Researcher: The target is a bacterial four helix bundle protein: MLNYKELKVWQRSYQLCLLIYKITAKFPGEEKYSFTAQIRRTAVSIPSNIAEGHGCRTTADYIRSLYIACGSISELETQLMLSADLGYLDGAVLKDITGEINEIERMLKALIKSLEDKK

The starting design is a 68-residue minibinder: DRTARIAPELSPANRELAERFFRFFEETIGDEDDPHPPSPERLRFLAYQFVAYAADRGQASLLEEIIQ

Computed backbone of the complex, before any changes:
Amino acid sequence: MLNYKELKVWQRSYQLCLLIYKITAKFPGEEKYSFTAQIRRTAVSIPSNIAEGHGCRTTADYIRSLYIACGSISELETQLMLSADLGYLDGAVLKDITGEINEIERMLKALIKSLEDKK
Amino acid sequence: DRTARIAPELSPANRELAERFFRFFEETIGDEDDPHPPSPERLRFLAYQFVAYAADRGQASLLEEIIQ
């Protein structure tokens, strides 16, 4: 049941979560219980749904959890773009994080396709 | 309980860290009106997963730094 730790996409989403906590720690204190909390919740849901899906009884439930993780990826990207527009996040940092987010998304979609092709 | 499968593999110190990380998740992601919020059970499981993974790599101290 601990095979999720061997999944590269889970490992990268774990690292992404740690990075999100570190960069949002610098956000204005008035956002702590609003925008910052929202971004952190979205980031946490990515590895959570990957691990949840990996442990599921059925391939269909696995795929469903991975699609939920894909939705969180898209939401996180939007939230980070807003963070940069609001001046909370440097544009160079945004570019680096967006690159990692896009890589995780590609890995998720490849995994979903692989599972769908097995029927 | 999936957390129950991970906890015995952790040292007492790392189980304590995992419980601290669980509370850290709860405190930092909020209780806003989300139609599909992560359940406490799922957050706890994730916290144990994070600590187990970090401990396997000798990196549990990174998680301790984050919750400070």

How does it sit?

Modeller: All structures and outcomes here are computed, not measured. The binder's second helix lays Phe24, Phe25 and Thr28 against target Tyr21, and Ile29 against target Arg40 and Arg41. In the following loop, Glu32 and Asp34 form salt bridges with that same Arg41. The third helix sets Leu46, Phe50 and Tyr53 on a largely hydrophobic surface that includes target Trp10, Tyr14 and Pro47. Binder Leu63 and Ile66 cover target Leu18, while binder Arg2 and Arg42 pair with target Glu52.

Researcher: What happens when the binder takes p.Arg5Leu, p.Ala7Glu and p.Gln49Ala?

Modeller: The step is predicted to be neutral, so the starting design stays. Positions 5 and 7, in the first helix, have little contact to lose. Ala49 rests against target Tyr4 as glutamine does, and binder Phe45 joins it, while the salt bridge from Asp56 to target Lys5 disappears.

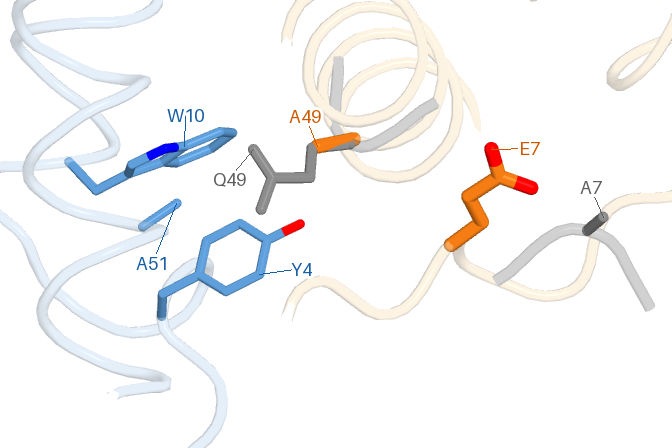
Mutations p.Gln49Ala and p.Ala7Glu, with old side chains in gray, new ones in orange, and target Tyr4, Trp10 and Ala51 in blue. These views use one predicted model apiece and draw its polar contacts as dashes; the description keeps to bonds found in a majority of the models.

Researcher: What about p.Phe25Lys with p.Gln49Met?

Modeller: Computed binding goes down sharply. The variant cannot be placed reliably, so its contacts are unknown. A charged lysine may be a poor substitute for the ring lying against target Tyr21 and Val44, but the methionine could also contribute.

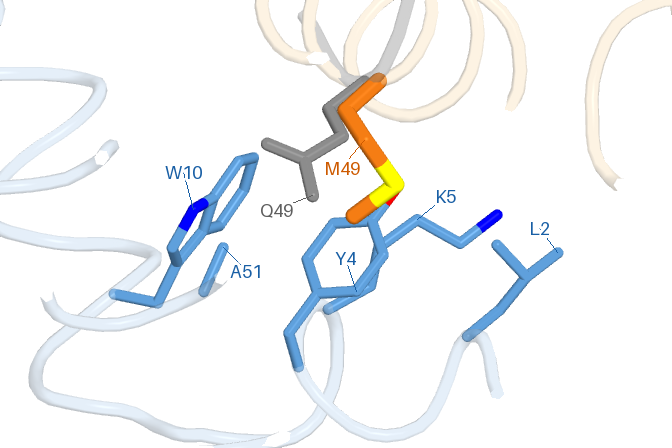
Mutation p.Gln49Met, laid onto the earlier pose, with target Tyr4, Lys5 and Trp10.

Researcher: And p.Phe25Tyr, p.Ile29Val and p.Leu63Asp?

Modeller: This scores far below the starting design, again with no dependable pose. Leu63, in the fourth helix, normally covers target Tyr14 and Leu18. Burying a carboxylate there would probably be costly, though this step cannot separate the three mutations.

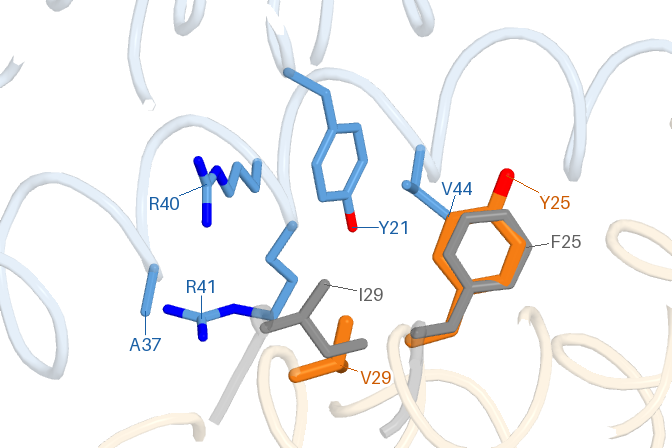
Mutations p.Phe25Tyr and p.Ile29Val, laid onto the earlier pose, with target Tyr21, Arg40, Arg41 and Val44.

Researcher: How does p.Ile29Val fare with p.Asp34Gly and p.Pro38Leu?

Modeller: Predicted affinity increases, making this the best design so far. Val29 keeps the isoleucine's contacts. In the loop, Gly34 gives up the salt bridge to target Arg41, while Asp31 gains a backbone hydrogen bond to it. Leu38 extends the proline's packing from target Arg41 to Val44 and Ser45. That wider coverage may outweigh the lost charge pair, and all three mutations carry forward.

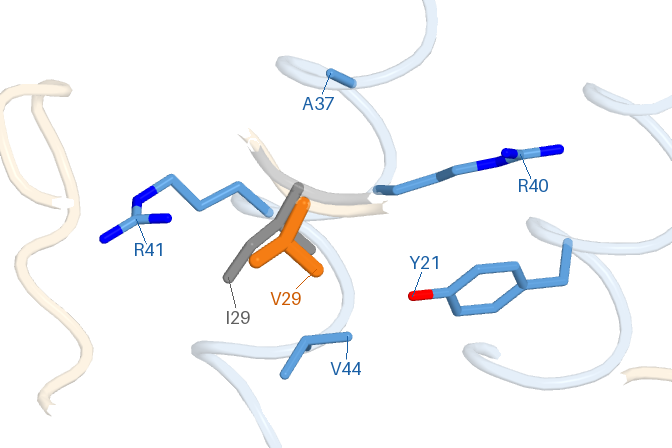
Mutation p.Ile29Val with target Arg40, Arg41 and Val44.

Researcher: What does p.Val29Leu do on that background?

Modeller: Computed binding holds level, and valine stays. The longer leucine adds a contact with target Val44, but binder Leu38 loses its packing against target Arg41. Position 29 appears tolerant of different aliphatic shapes.

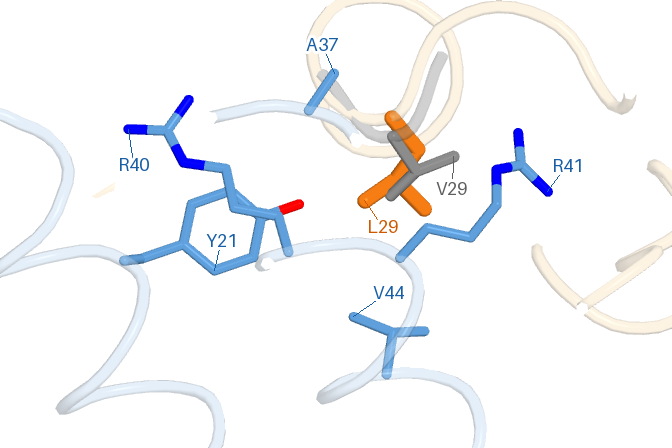
Mutation p.Val29Leu with target Arg40, Arg41 and Val44.

Researcher: And p.Leu38Lys with p.Arg57Asn?

Modeller: The pair is predicted to be strongly deleterious, and no reliable pose emerges. Binder Arg57 has no stable contact to lose. Lysine at 38 would replace hydrophobic packing with a positive charge beside target Arg41, a plausible but unisolated cause.

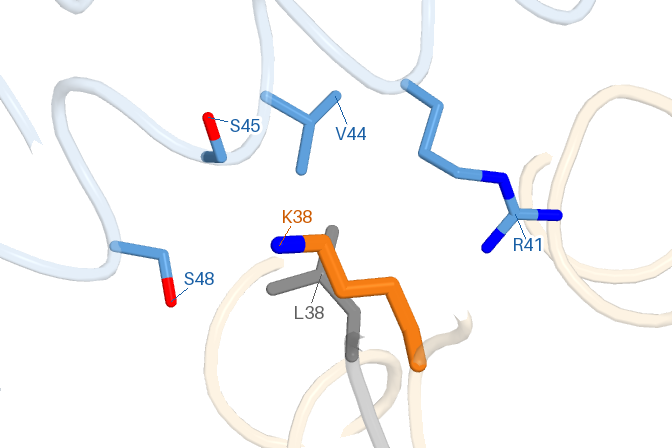
Mutation p.Leu38Lys with target Arg41, Val44 and Ser45.

Researcher: What about p.Gln49Ser alone, in the third helix?

Modeller: Computed binding goes up, and serine joins the best design so far. It keeps the packing against target Tyr4, adds a hydrogen bond to it and also meets target Trp10. Binder Phe45 settles against that tyrosine, and Arg2 bonds to the backbone of target Ala51, although Asp56 loses its salt bridge to target Lys5. A short hydroxyl side chain seems to allow a closer fit here.

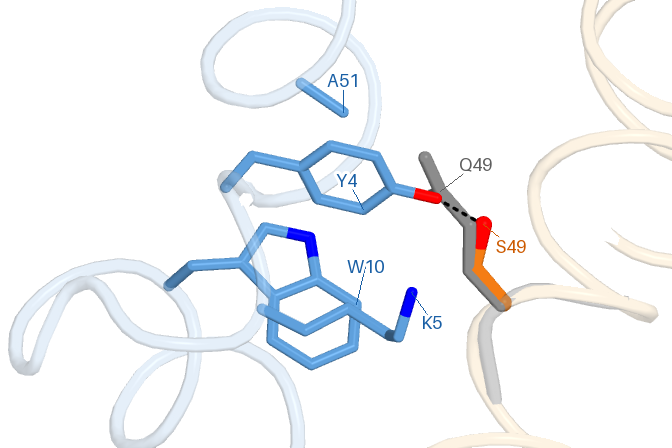
Mutation p.Gln49Ser with target Tyr4, Trp10 and Ala51.

Researcher: What follows from p.Asp31Glu, p.Glu32Met and p.Phe50Leu?

Modeller: Predicted affinity decreases greatly. Phe50 spans target Trp10, Tyr14, Cys17 and Pro47, whereas leucine reaches only the first two. Met32 gains packing against target Gln38, but several backbone hydrogen bonds to target Arg41 vanish. Both an underfilled hydrophobic patch and a loosened loop could be responsible.

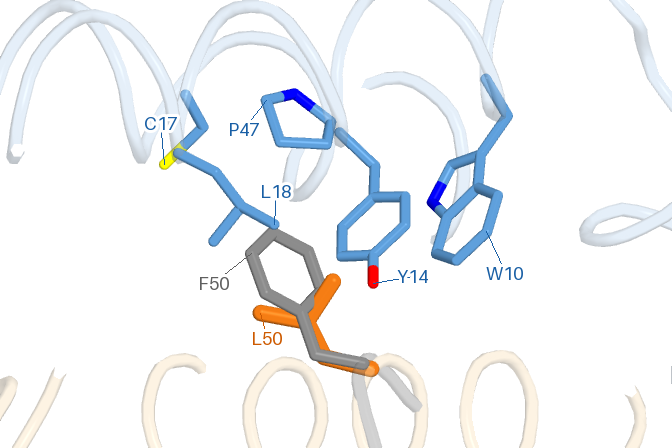
Mutation p.Phe50Leu with target Trp10, Tyr14, Cys17 and Pro47.

Researcher: And p.Thr28Asp, in the second helix?

Modeller: It scores below the best design so far. Aspartate keeps the hydrogen bond to target Tyr21 and adds a salt bridge to target Arg40, but loses threonine's packing against the ring. Binder residues 29 to 31 also lose their backbone bonds to target Arg41, though Asp31 now pairs with its charge. The new salt bridges apparently do not repay those losses.

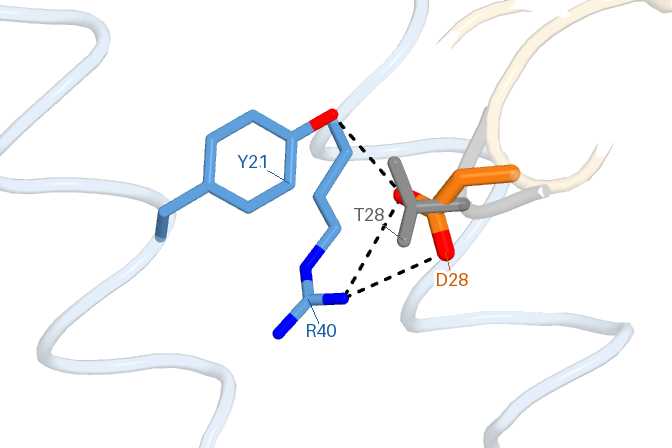
Mutation p.Thr28Asp with target Tyr21 and Arg40.

Researcher: How about p.Asp31Gln in the loop?

Modeller: Predicted affinity is essentially unchanged, so aspartate remains. Glutamine only grazes target Arg41, without the earlier backbone bond. Binder Val29 and His36 lose their bonds to it too, but Glu32 now leans on it and His36 meets target Ile68. The loop may have several comparable arrangements.

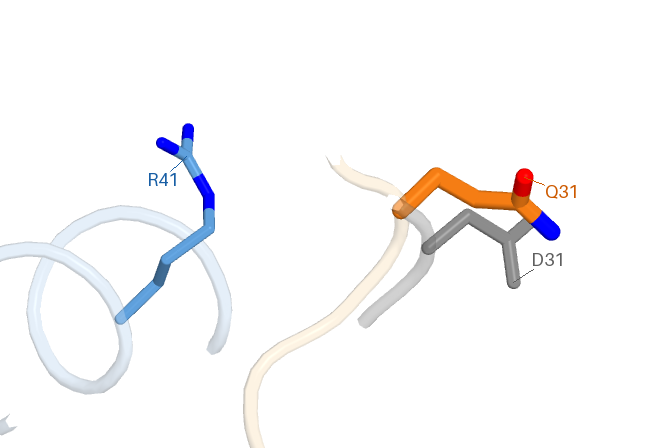
Mutation p.Asp31Gln with target Arg41.

Researcher: What do p.Arg42Thr and p.Phe50Trp do together?

Modeller: Computed binding goes down steeply. Threonine lacks the arginine's hydrogen bonds to target Ser48 and Asn49. Tryptophan trades target Pro47 for Leu18, while binder Leu46, Ser49 and Leu63 each lose a contact. The larger ring may crowd its neighbours, but its effect is confounded with the arginine's removal.

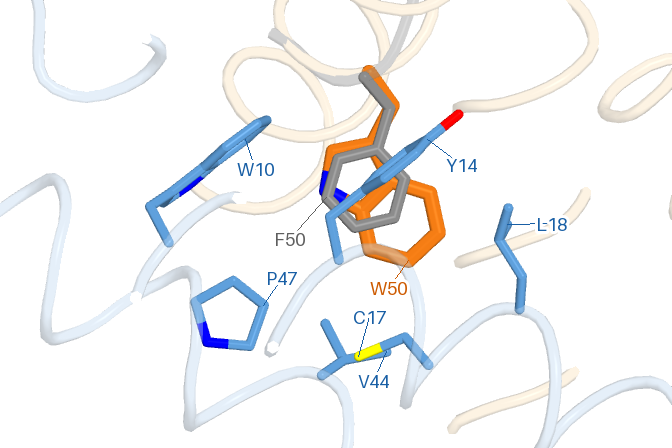
Mutation p.Phe50Trp with target Trp10, Tyr14, Leu18 and Pro47.

Researcher: And p.Phe25Ile with p.Leu38Trp?

Modeller: That variant scores far below the best design so far. Isoleucine hardly reaches target Tyr21 and loses target Val44. Tryptophan keeps the leucine's partners and adds target Ser48, yet binder Arg2 and His36 lose hydrogen bonds. The missing ring at 25, the extra bulk at 38, or both may be at fault.

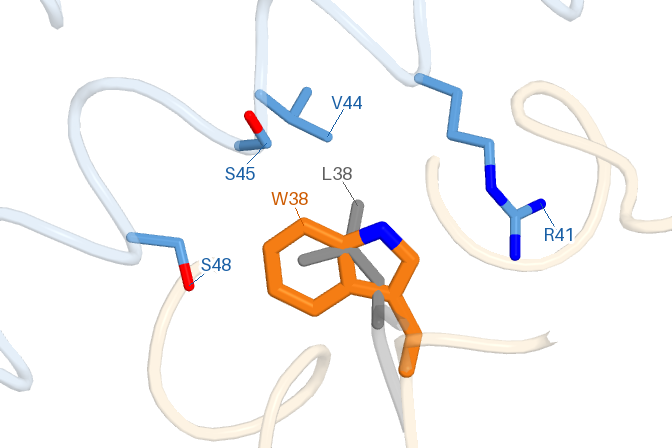
Mutation p.Leu38Trp with target Arg41, Val44, Ser45 and Ser48.

Researcher: What about p.Glu32Val with p.Asp33Pro?

Modeller: The step is predicted to be beneficial, and both mutations enter the best design so far. Glu32 by now only brushes target Arg41, whereas valine nestles against target Ala37, Gln38 and Arg41 and bonds to the arginine through its backbone. The equivalent bonds from binder residues 29 to 31 disappear, while His36 gains target Ile68 and Phe50 gains target Leu18. Pro33 makes little contact, but its restricted backbone may help hold the loop in shape.

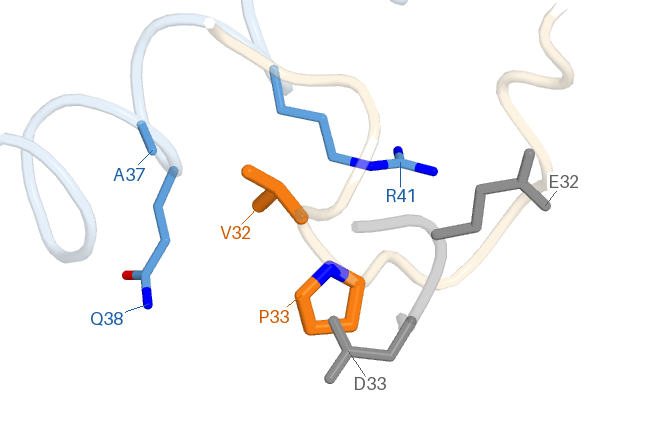
Mutations p.Glu32Val and p.Asp33Pro, with the old binder laid onto the new pose, beside target Ala37, Gln38 and Arg41.

Researcher: How do p.Arg2Gln and p.Thr28Val fare?

Modeller: Predicted affinity decreases. Glutamine loses both the salt bridge to target Glu52 and the hydrogen bond to the backbone of target Ala51. Valine mimics threonine's shape and still touches target Tyr21, but has no hydroxyl to bond with it. Either loss could matter.

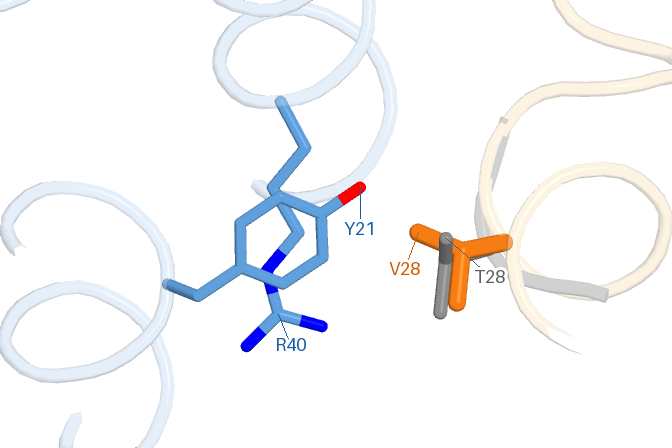
Mutation p.Thr28Val with target Tyr21 and Arg40.

Researcher: And p.Val32Asp, p.Arg42Lys and p.Tyr53Leu?

Modeller: Computed binding goes down. Asp32 forms a salt bridge with target Arg41 but leaves target Ala37 and Gln38. Lys42 pairs with target Glu52 as binder Arg2 loses that pairing. Leu53 retains target Trp10 and Tyr14 but misses Lys5 and Gln11. Reduced packing may again count for more than new charge pairs.

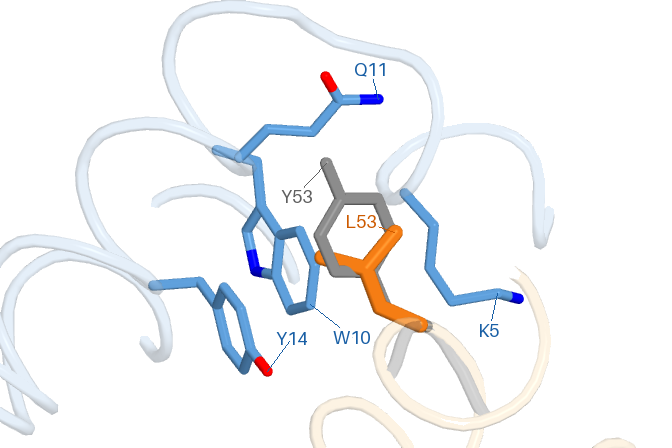
Mutation p.Tyr53Leu with target Lys5, Trp10, Gln11 and Tyr14.

Researcher: What happens with p.Val32Leu, p.Gly34Ser and p.Ser49Gln?

Modeller: The combination is predicted to be deleterious. Leu32 keeps only target Gln38, and Ser34, like glycine, merely skims target Arg41. Gln49 bonds to target Tyr4 through the backbone but loses target Trp10. This fits the earlier preference for serine, although the loop changes may share the blame.

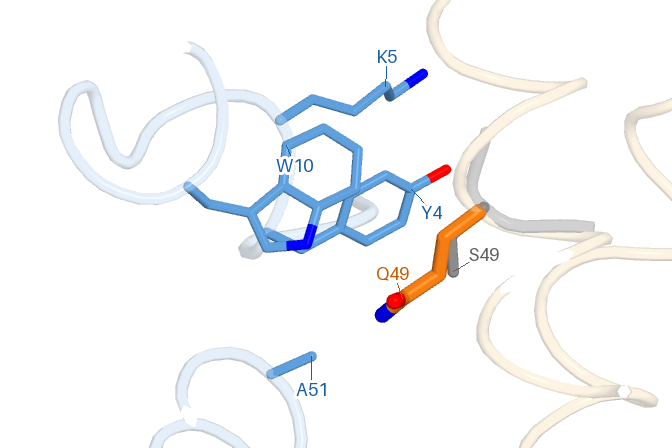
Mutation p.Ser49Gln with target Tyr4, Lys5 and Trp10.

Researcher: What about p.Phe21Gly, p.Phe45Leu and p.Leu46Ala?

Modeller: They score below the best design so far. Leu45 scarcely reaches target Tyr4, where phenylalanine packs, and Ala46 loses the leucine's contacts with target Pro47 and Ser48. Binder Phe21 has little target contact, but glycine there could destabilise the second helix.

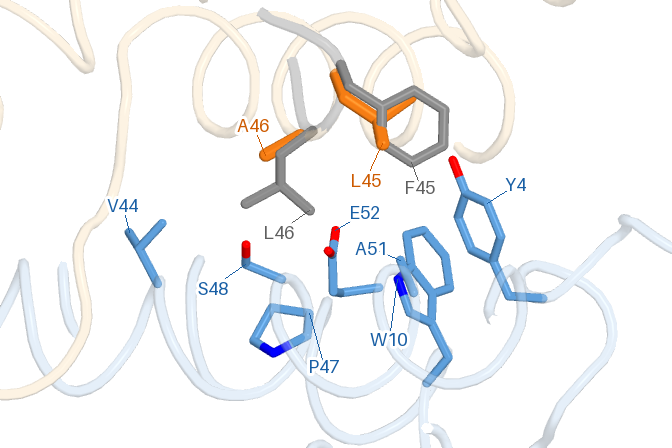
Mutations p.Phe45Leu and p.Leu46Ala with target Tyr4, Pro47 and Ser48.

Researcher: And p.Val32Phe with p.Tyr53Gly?

Modeller: Predicted affinity decreases sharply. Phe32 retains the valine's partners, whereas Gly53 gives up nearly all the tyrosine's contact with target Lys5, Trp10, Gln11 and Tyr14. Losing that ring, and putting flexible glycine in a helix, is the likelier cause, though neither mutation appears alone.

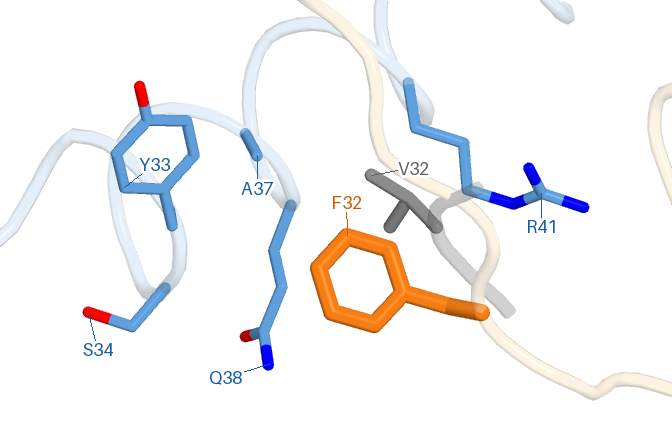
Mutation p.Val32Phe with target Ala37, Gln38 and Arg41.

Researcher: What does p.Phe25Tyr do by itself?

Modeller: Computed binding goes down. Both rings lie against target Tyr21 and Val44, so the contacts do not explain the difference. Perhaps the added hydroxyl is shielded from water without finding a partner.

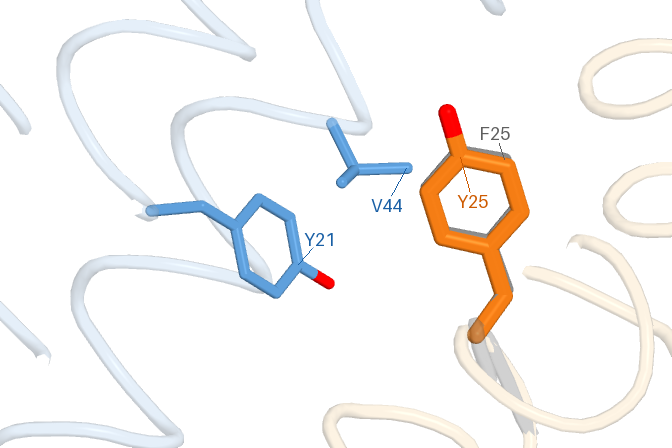
Mutation p.Phe25Tyr with target Tyr21 and Val44.

Researcher: Which design comes out best overall?

Modeller: The one carrying p.Ile29Val, p.Glu32Val, p.Asp33Pro, p.Asp34Gly, p.Pro38Leu and p.Gln49Ser. It scores far above the start, and its interface is predicted with confidence.

Its sequence is: DRTARIAPELSPANRELAERFFRFFEETVGDVPGPHPLSPERLRFLAYSFVAYAADRGQASLLEEIIQ

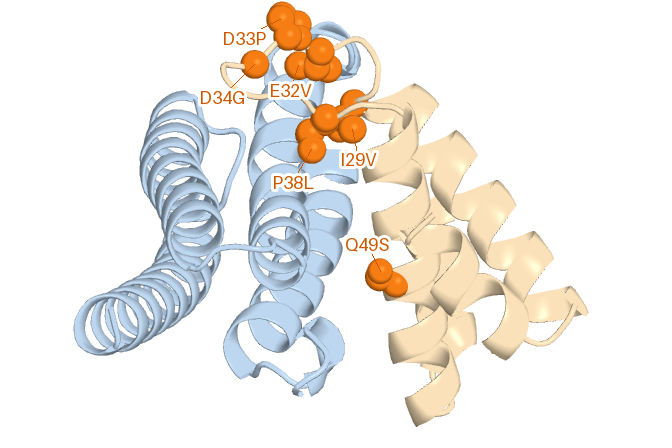
The whole final complex, with the target pale blue, the binder pale orange and side chains that differ from the start as orange spheres.

Researcher: What does this target want from a binder?

Modeller: The predictions favor closely fitted packing in three regions. Around target Trp10 and Tyr14, they favor the binder's aromatic Phe50 and Tyr53, flanked by hydrophobic Phe45 and Leu46, with a small hydrogen-bonding serine at 49 facing target Tyr4. Around target Tyr21, they favor phenylalanine at 25 and threonine at 28, which both packs and bonds. Around target Arg41, they favor moderate aliphatic side chains at 29, 32 and 38, with the loop's backbone supplying hydrogen bonds. Binder Arg2 adds a salt bridge to target Glu52, and Leu63 and Ile66 cover target Leu18.

The preferences at 25, 28 and 49 are the clearest, since single mutations isolate them, while most others are inferred from combinations. The predictions argue against placing charges at hydrophobic positions 25, 38 and 63, adding a hydroxyl at 25, resizing the ring at 50, removing the ring at 53, or giving up packing for a salt bridge just because the target offers an arginine.